The target is a DUF4375 domain-containing protein from Aquimarina.

Target sequence: MSISDLDQKWFDFTGQYVDKLNQNNGDWSQLTKEEQELAALWRLEMDVHNGGFLQFFTNWGIDCYEHAIRCLKKIGAKKSLDIIRSSFTVIDKYKEDKRLKAYFDLYKLISEDDHTQLDLLDNQYWELPDNIQELTFRVYQVR

Starting binder sequence: MSEAAKKLIEEIEEAKEDFLEELEKLKGVTDKEIIRHSLEPFLERIEEIAERVDEIDPPMELVKKFERLQLFINYILRKLR

Structure prediction before any mutation:
């Protein structure tokens, strides 16, 4: 299977679980554990490649992050897992900041040094250290 | 659903098929700049479709199909950076 075929199949496969999440008004509890994992992985890939970890966390928050790291661990994407955990460590510094009323406030609160650190982690992720699409299909059987 | 919306849905599906066909032609090509140059015209094509979608009151089926196409094309192009 070519890279283009694998990416297209992966996008459609995982995307159906994002559709299910949306049909349930973003309520993760209406999805099974595996469905949560695949929906969160789709969001991670779309958001990080579009606007980096800052975009991912501001749009989807900790619940999505927890499902995404569970998925990355399950499929054996160890390098990607280490990178996203490092990005969470940066974000987590702000959890006690009283100015953080919603995750979208992070765009205003992130220090220059922390923003630079997130940019570095984005670039590491963008180097595609794990073949997430291939690893996904090895664990979640897809025809 | 209006005939205009049905026509746009057909154009979106055709654009998806053409994009996938172009990806198949690029099979085995490793130069990211060549791949990007071949695929970037699809960004202009989806922009032209977006203008026509904006001219109508699009039904949800059209909105969903178009949004998914935009996300896919952008995702592939950004992975090639």

All structures and changes in binding described here come from a computational model's assessment of predicted interfaces, not from measurement.

The first design makes the mutation F72Y in helix 3 of the binder, and predicted affinity decreases sharply. Tyrosine lies against the target's Q8 and F11, as phenylalanine does, but the binder shifts and its Y75 loses a hydrogen bond to target E45. The added hydroxyl may be hard to accommodate in this arrangement. The starting binder remains the parent sequence, the best so far and the base for further mutations.

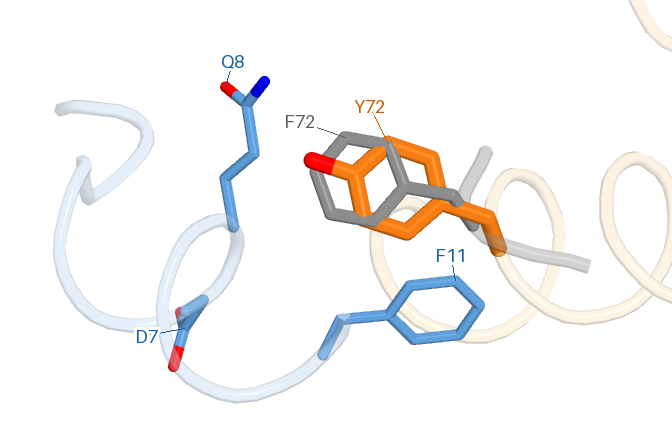
F72Y beside target D7, Q8 and F11, with the old side chain in gray, the new one in orange and target residues in blue. These views use one predicted model apiece and draw its polar contacts as dashes; a bond that most other predictions lack is treated as absent in the text.

With E24D in helix 1, predicted binding is essentially unchanged. The binder's glutamate sits near another negative charge, target D5, while the shorter aspartate makes no lasting contact. Any repulsion relieved seems minor, and E24 stays.

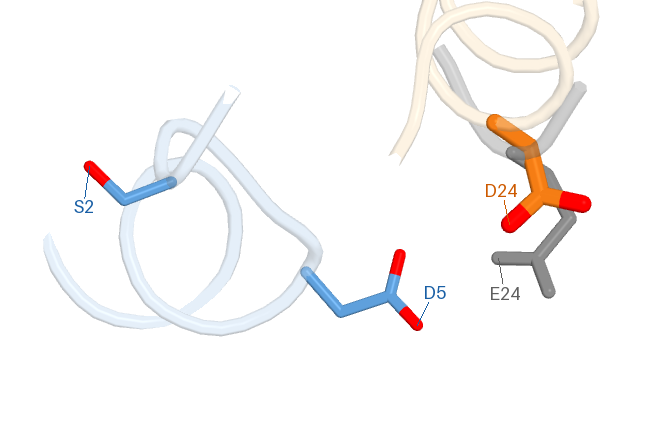
E24D with target S2 and D5.

Combining K27T in helix 1 with R68N in helix 3 gives a design that is far less likely to bind, by the model. Threonine only grazes target S2, which the lysine rests against. Asparagine keeps the arginine's contact with target F11 but, being short and neutral, cannot replace its salt bridge to D19. That lost charge pair is a plausible cause, although the two mutations are not separated. Neither is kept.

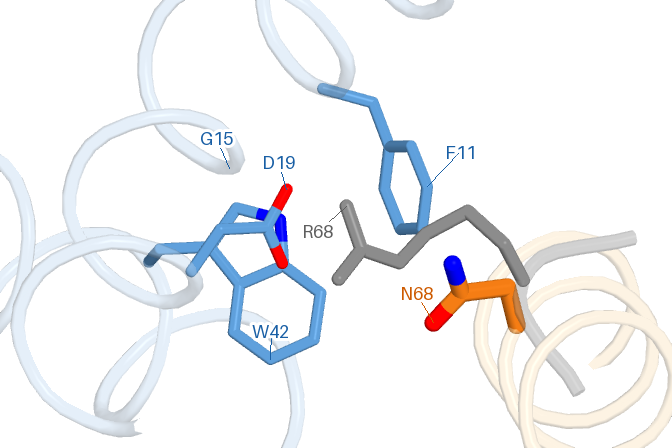
R68N with target F11, G15, D19 and W42.

The design carrying L20K in helix 1 and R68S in helix 3 underperforms in silico. K20 preserves the leucine's contact with target Q8 and adds a salt bridge to D12. The small serine, however, only brushes target F11 and W42 and gives up the bridge to D19. Both designs that remove R68 fall behind, which suggests that its reach and charge matter, though each has a second mutation. The parent sequence stands.

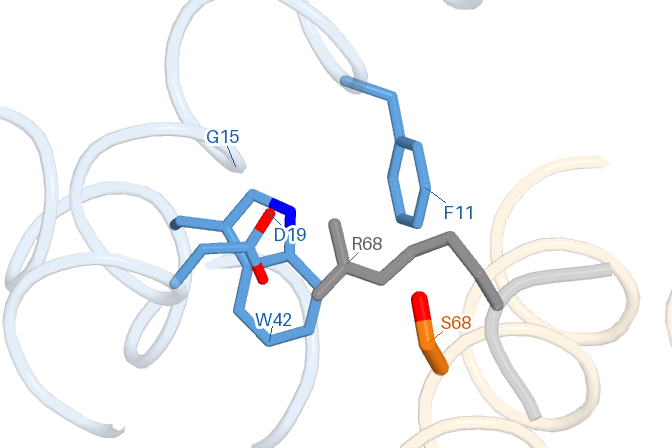
R68S with target F11, G15, D19 and W42.

E24R in helix 1 and K79R in helix 3 together leave predicted affinity about where it was. R24 removes the negative charge near target D5 without finding a stable partner. R79 retains the lysine's salt bridge to target D7, hydrogen bond to Q133 and contact with H49, losing only L128. Either long, basic side chain appears to serve at 79, and the pair is not adopted.

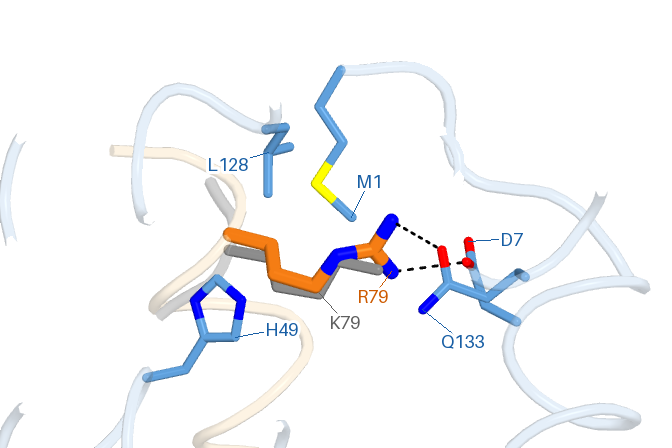
K79R with target M1, D7, H49, L128 and Q133.

Predicted binding is reduced when I35A in helix 2 accompanies L71Y in helix 3. Position 35 has no persistent contact with the target in either form. At 71, leucine sits against target F11 and W42, whereas tyrosine leaves F11 and meets W42 and M46. The binder moves, and its Y75 loses the hydrogen bond to target E45. The ring may be too bulky for this hydrophobic patch, though the alanine could also affect the binder's own packing. Both are dropped.

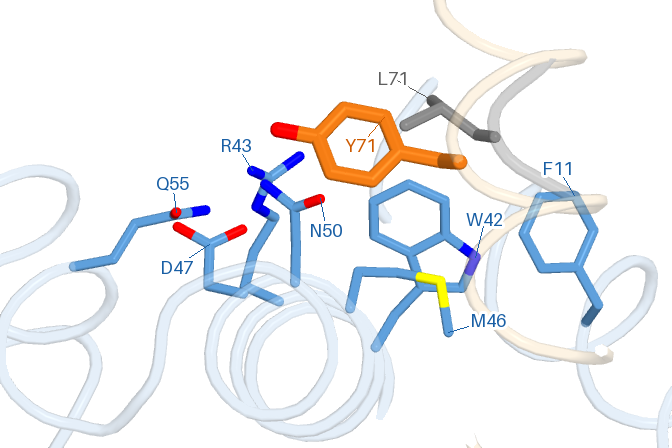
L71Y with target F11, W42, R43, M46, D47, N50 and Q55.

R81V, at the binder's C-terminal tail, makes the design less likely to bind, by the model. The arginine hydrogen bonds to the backbone of target H49 and lies against W126, and valine does neither. Binder R78 picks up a hydrogen bond to that backbone, evidently without making up the loss. A long side chain able to donate hydrogen bonds seems useful at the tail, so R81 is retained.

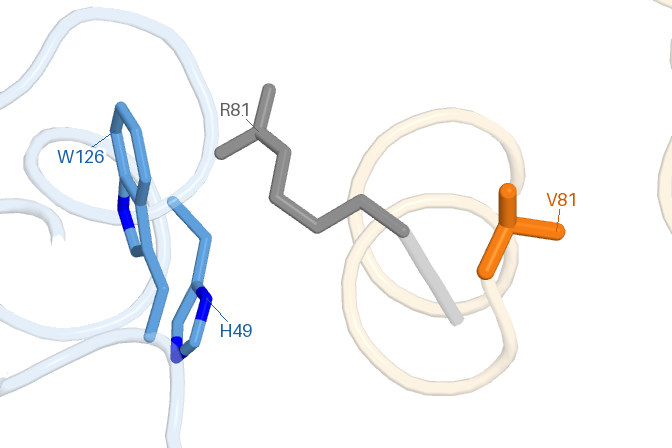
R81V with target H49 and W126.

Predicted affinity decreases with K16Y in helix 1. The lysine has no regular partner on the target, and the tyrosine only skims Q8 and D12. Further off, binder L71 loses target F11 and binder Y75 loses E45, while other contacts form, including a salt bridge from binder E67 to target R43. The local contacts do not explain the decline, and the mutation is discarded.

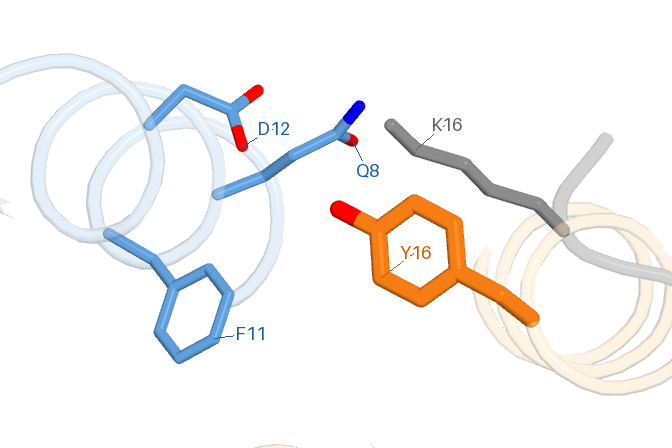
K16Y with target Q8, F11 and D12.

L23H in helix 1 performs on a par with the parent sequence in silico. Histidine rests against target S4 just as leucine does, and the binder's K27 slips away from target S2. Touching this small polar residue apparently does not require leucine, but histidine offers no advantage and is not carried forward.

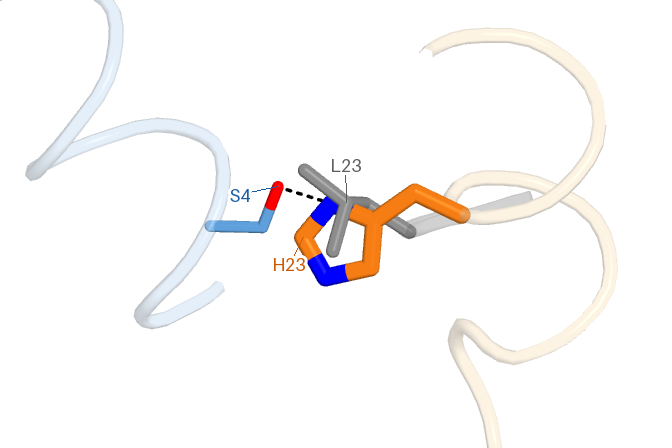
L23H with target S4.

Y75N in helix 3 greatly reduces predicted binding. The tyrosine fits among target W10, E45, M46 and H49 and hydrogen bonds to E45 and Q133, pairing a broad ring surface with a polar tip. With asparagine, the model cannot place the binder reliably, so there are no new contacts to describe. This much smaller side chain presumably neither fills the site nor reaches those polar partners. Y75 stays as a likely anchor.

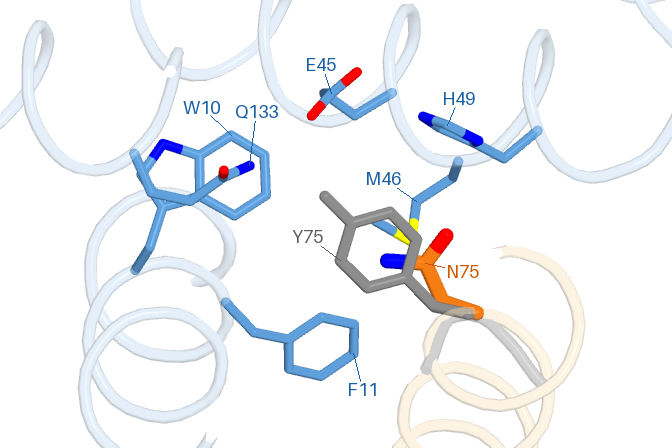
Y75N laid onto the parent sequence's pose, with target W10, F11, E45, M46, H49 and Q133.

A design with E24L in helix 1 and R81I at the tail underperforms by a wide margin in silico. L24 removes the like charge near target D5 but hardly touches it. I81, like valine before it, loses the arginine's contacts with target H49 and W126, and binder Y75 also parts from target E45. Other replacements at 24 have been tolerated, so the tail is the likelier culprit, although E24L may add to the cost. Neither mutation is taken up.

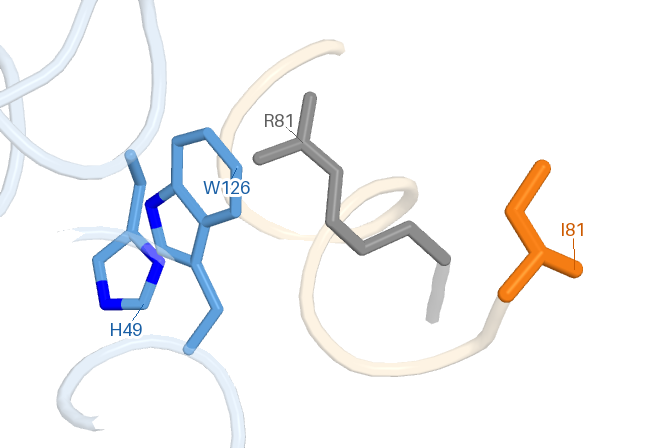
R81I with target H49 and W126.

With L71I in helix 3, predicted affinity increases. Isoleucine keeps the leucine's contacts with target F11 and W42 and adds M46. Elsewhere, binder L23 moves from target S4 to I3, which binder L80 now touches too. Branching closer to the backbone seems to let a side chain of the same size cover the whole hydrophobic patch, which tyrosine did not. This design becomes the parent sequence.

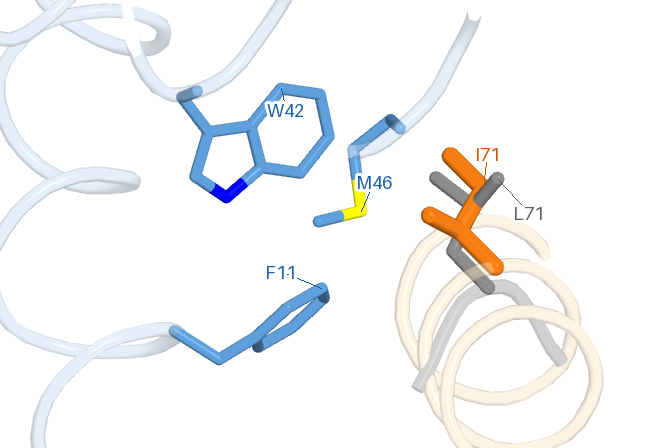
L71I with target F11, W42 and M46.

Adding L23I in helix 1 and K32Y in helix 2 leaves predicted binding about the same. I23 gives up the leucine's contact with target I3 and only grazes S4, while Y32 loses the lysine's faint touch on M1. Binder R81 comes away from target H49 and W126, but binder K16 gains a salt bridge to D12 and binder N74 a hydrogen bond to N50. These gains and losses may cancel, and the parent sequence is unchanged.

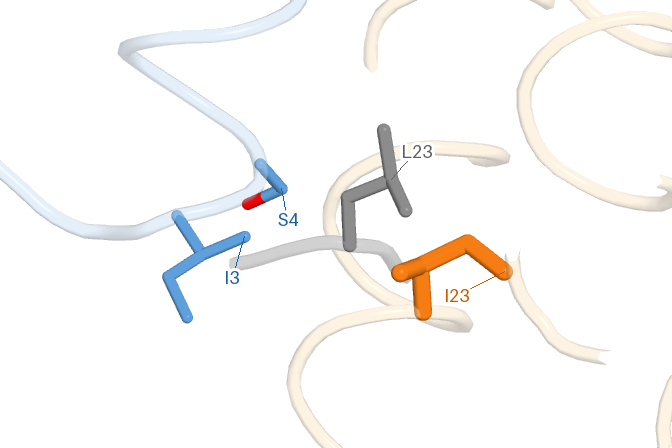
L23I with target I3 and S4.

K27E in helix 1 together with F72Y in helix 3 is less likely to bind, by the model. In the current parent sequence, K27 forms a salt bridge with target D5, and reversing its charge removes that contact. Y72 again lies against target Q8 and F11 with no new hydrogen bond to show for its hydroxyl. Either mutation could contribute, and both are set aside.

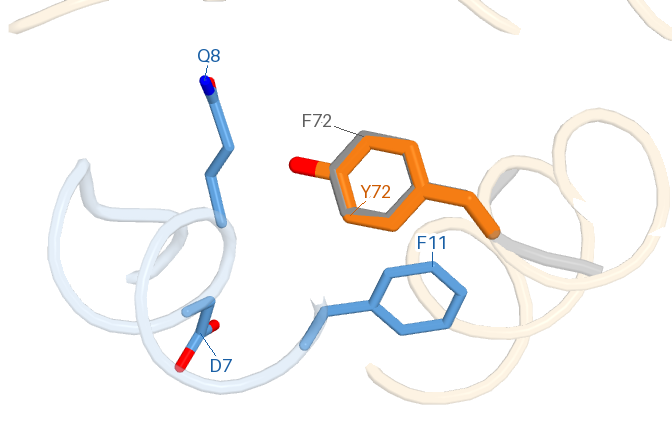
F72Y with target D7, Q8 and F11.

When K27E is instead paired with E67T in helix 3, predicted affinity holds roughly steady. E27 trades the salt bridge to target D5 for contact with S2, and position 67 has no consistent target contact before or after. The K27 bridge therefore looks dispensable, which points toward F72Y as the larger cost in the previous design, unless E67T is compensating here. The parent sequence stays as it is.

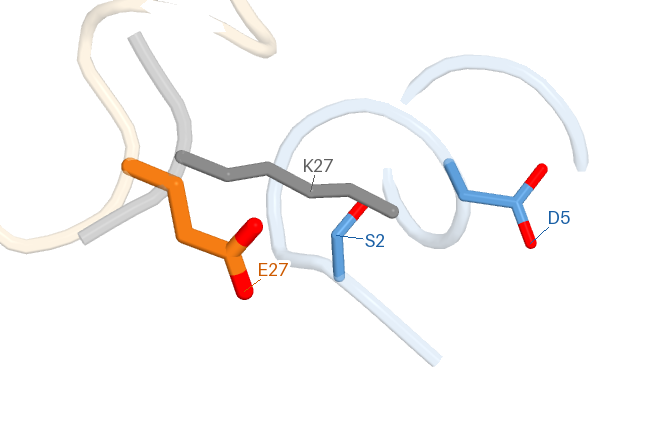
K27E with target S2 and D5.

The design with L23K in helix 1 and I76V in helix 3 outperforms the parent sequence in silico. Where leucine touches target I3, lysine lies along D5 and forms salt bridges with both D5 and D7. The smaller V76 lets go of target I3 but stays against D7. The binder settles into a new position, bringing its L20 onto target D5 and its F72 onto D7. A positive charge seems well matched to this acidic stretch, though this design alone cannot apportion the credit. Both mutations enter the parent sequence.

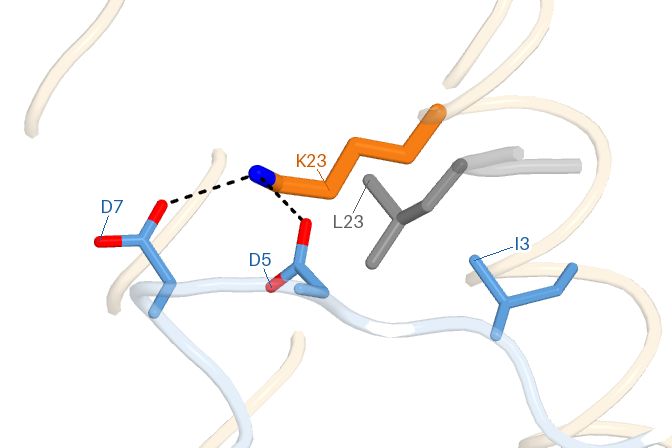
L23K with target I3, D5 and D7.

The reversion K23L, with V76 left in place, causes a large decrease in predicted affinity. Leucine touches target S4 and cannot form the salt bridges to D5 and D7. Binder L20 and F72 also lose their new contacts with those aspartates. This isolates the lysine as important in this background and suggests that I76V alone does not account for the preceding gain. K23 is kept.

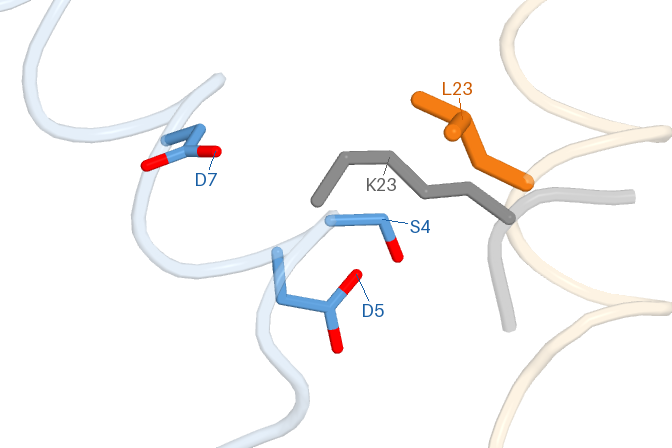
K23L with target S4, D5 and D7.

Predicted binding is strongly reduced by I71E and F72E, neighbors in helix 3. E71 stays against target W42 and gains a salt bridge to R43, but abandons F11 and M46. E72 still touches target F11 and hydrogen bonds to Q8, yet loses D7 and brings its negative charge close to D12. The binder shifts, and its K23 separates from target D5. The new polar contacts probably cannot repay the lost hydrophobic packing and added repulsion, so both glutamates are rejected.

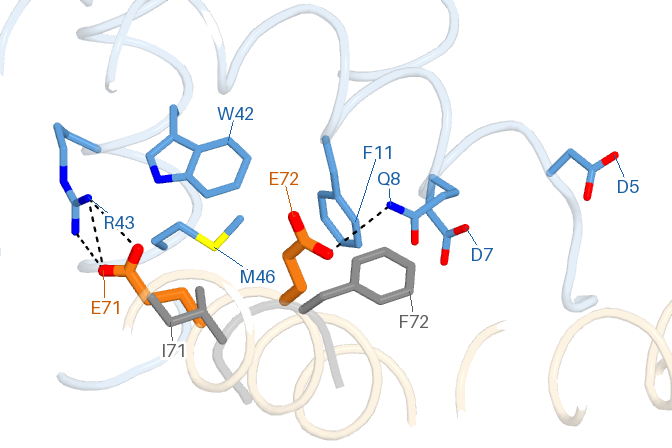
I71E and F72E with target D5, D7, Q8, F11, W42, R43 and M46.

With F72Y and K79R, both in helix 3, the design is about as likely to bind as the parent sequence, by the model. Y72 keeps the phenylalanine's contacts with target D7, Q8 and F11, and this time hydrogen bonds to D7. R79 keeps target H49 and L128 and adds M1, but loses the lysine's salt bridge to D7, while binder K23 loses its bridge to D5. Having a polar partner may be why tyrosine is tolerated here, although the background and the accompanying mutation also differ. Neither mutation is retained.

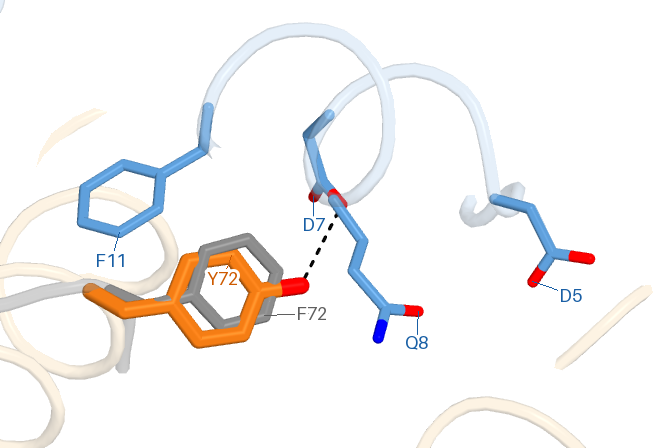
F72Y with target D5, D7, Q8 and F11.

The best design overall carries L23K, L71I and I76V. It far outperforms the starting binder in silico, and its interface is predicted with confidence.

Final binder sequence: MSEAAKKLIEEIEEAKEDFLEEKEKLKGVTDKEIIRHSLEPFLERIEEIAERVDEIDPPMELVKKFERLQIFINYVLRKLR

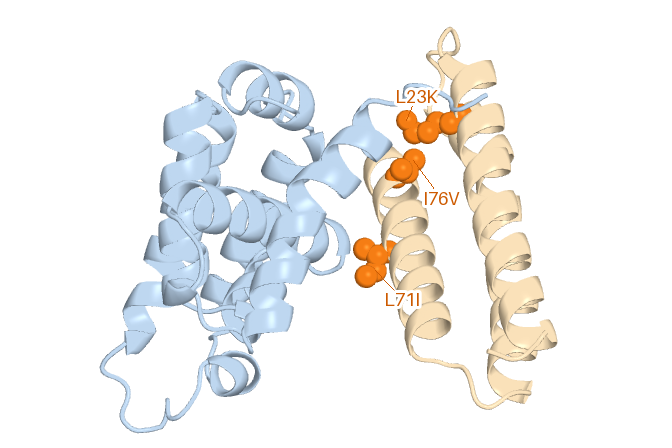
The whole final complex, with the target in pale blue, the binder in pale orange and side chains that differ from the start as orange spheres.

Against this target, the predictions favor a hydrophobic and aromatic center on binder helix 3. Y75 supplies a ring for target W10, M46 and H49 and hydrogen bonds to E45 and Q133. Isoleucine at 71 covers target F11, W42 and M46, and phenylalanine at 72 lies across D7, Q8 and F11. Binder L20 and V76 add packing against target D5, Q8 and D7.

Around this center, the predictions favor long, positively charged side chains. The clearest cases are K23, facing target D5 and D7, and R81, reaching the H49 backbone and W126. R68 pairs with target D19, and lysine or arginine at 79 sits by D7 and H49. R78 hydrogen bonds to target N50 but is untested by mutation. Binder positions 24, 27, 32 and 67 appear more forgiving.

The model disfavors shrinking Y75 to asparagine, returning position 23 to leucine and putting short hydrophobic residues at 81. Designs with short neutral residues at 68, tyrosine at 16 or 71, or acids at 71 and 72 also fall behind, and tyrosine at 72 is at best neutral. Added salt bridges tend not to rescue predicted binding when the central packing is disturbed.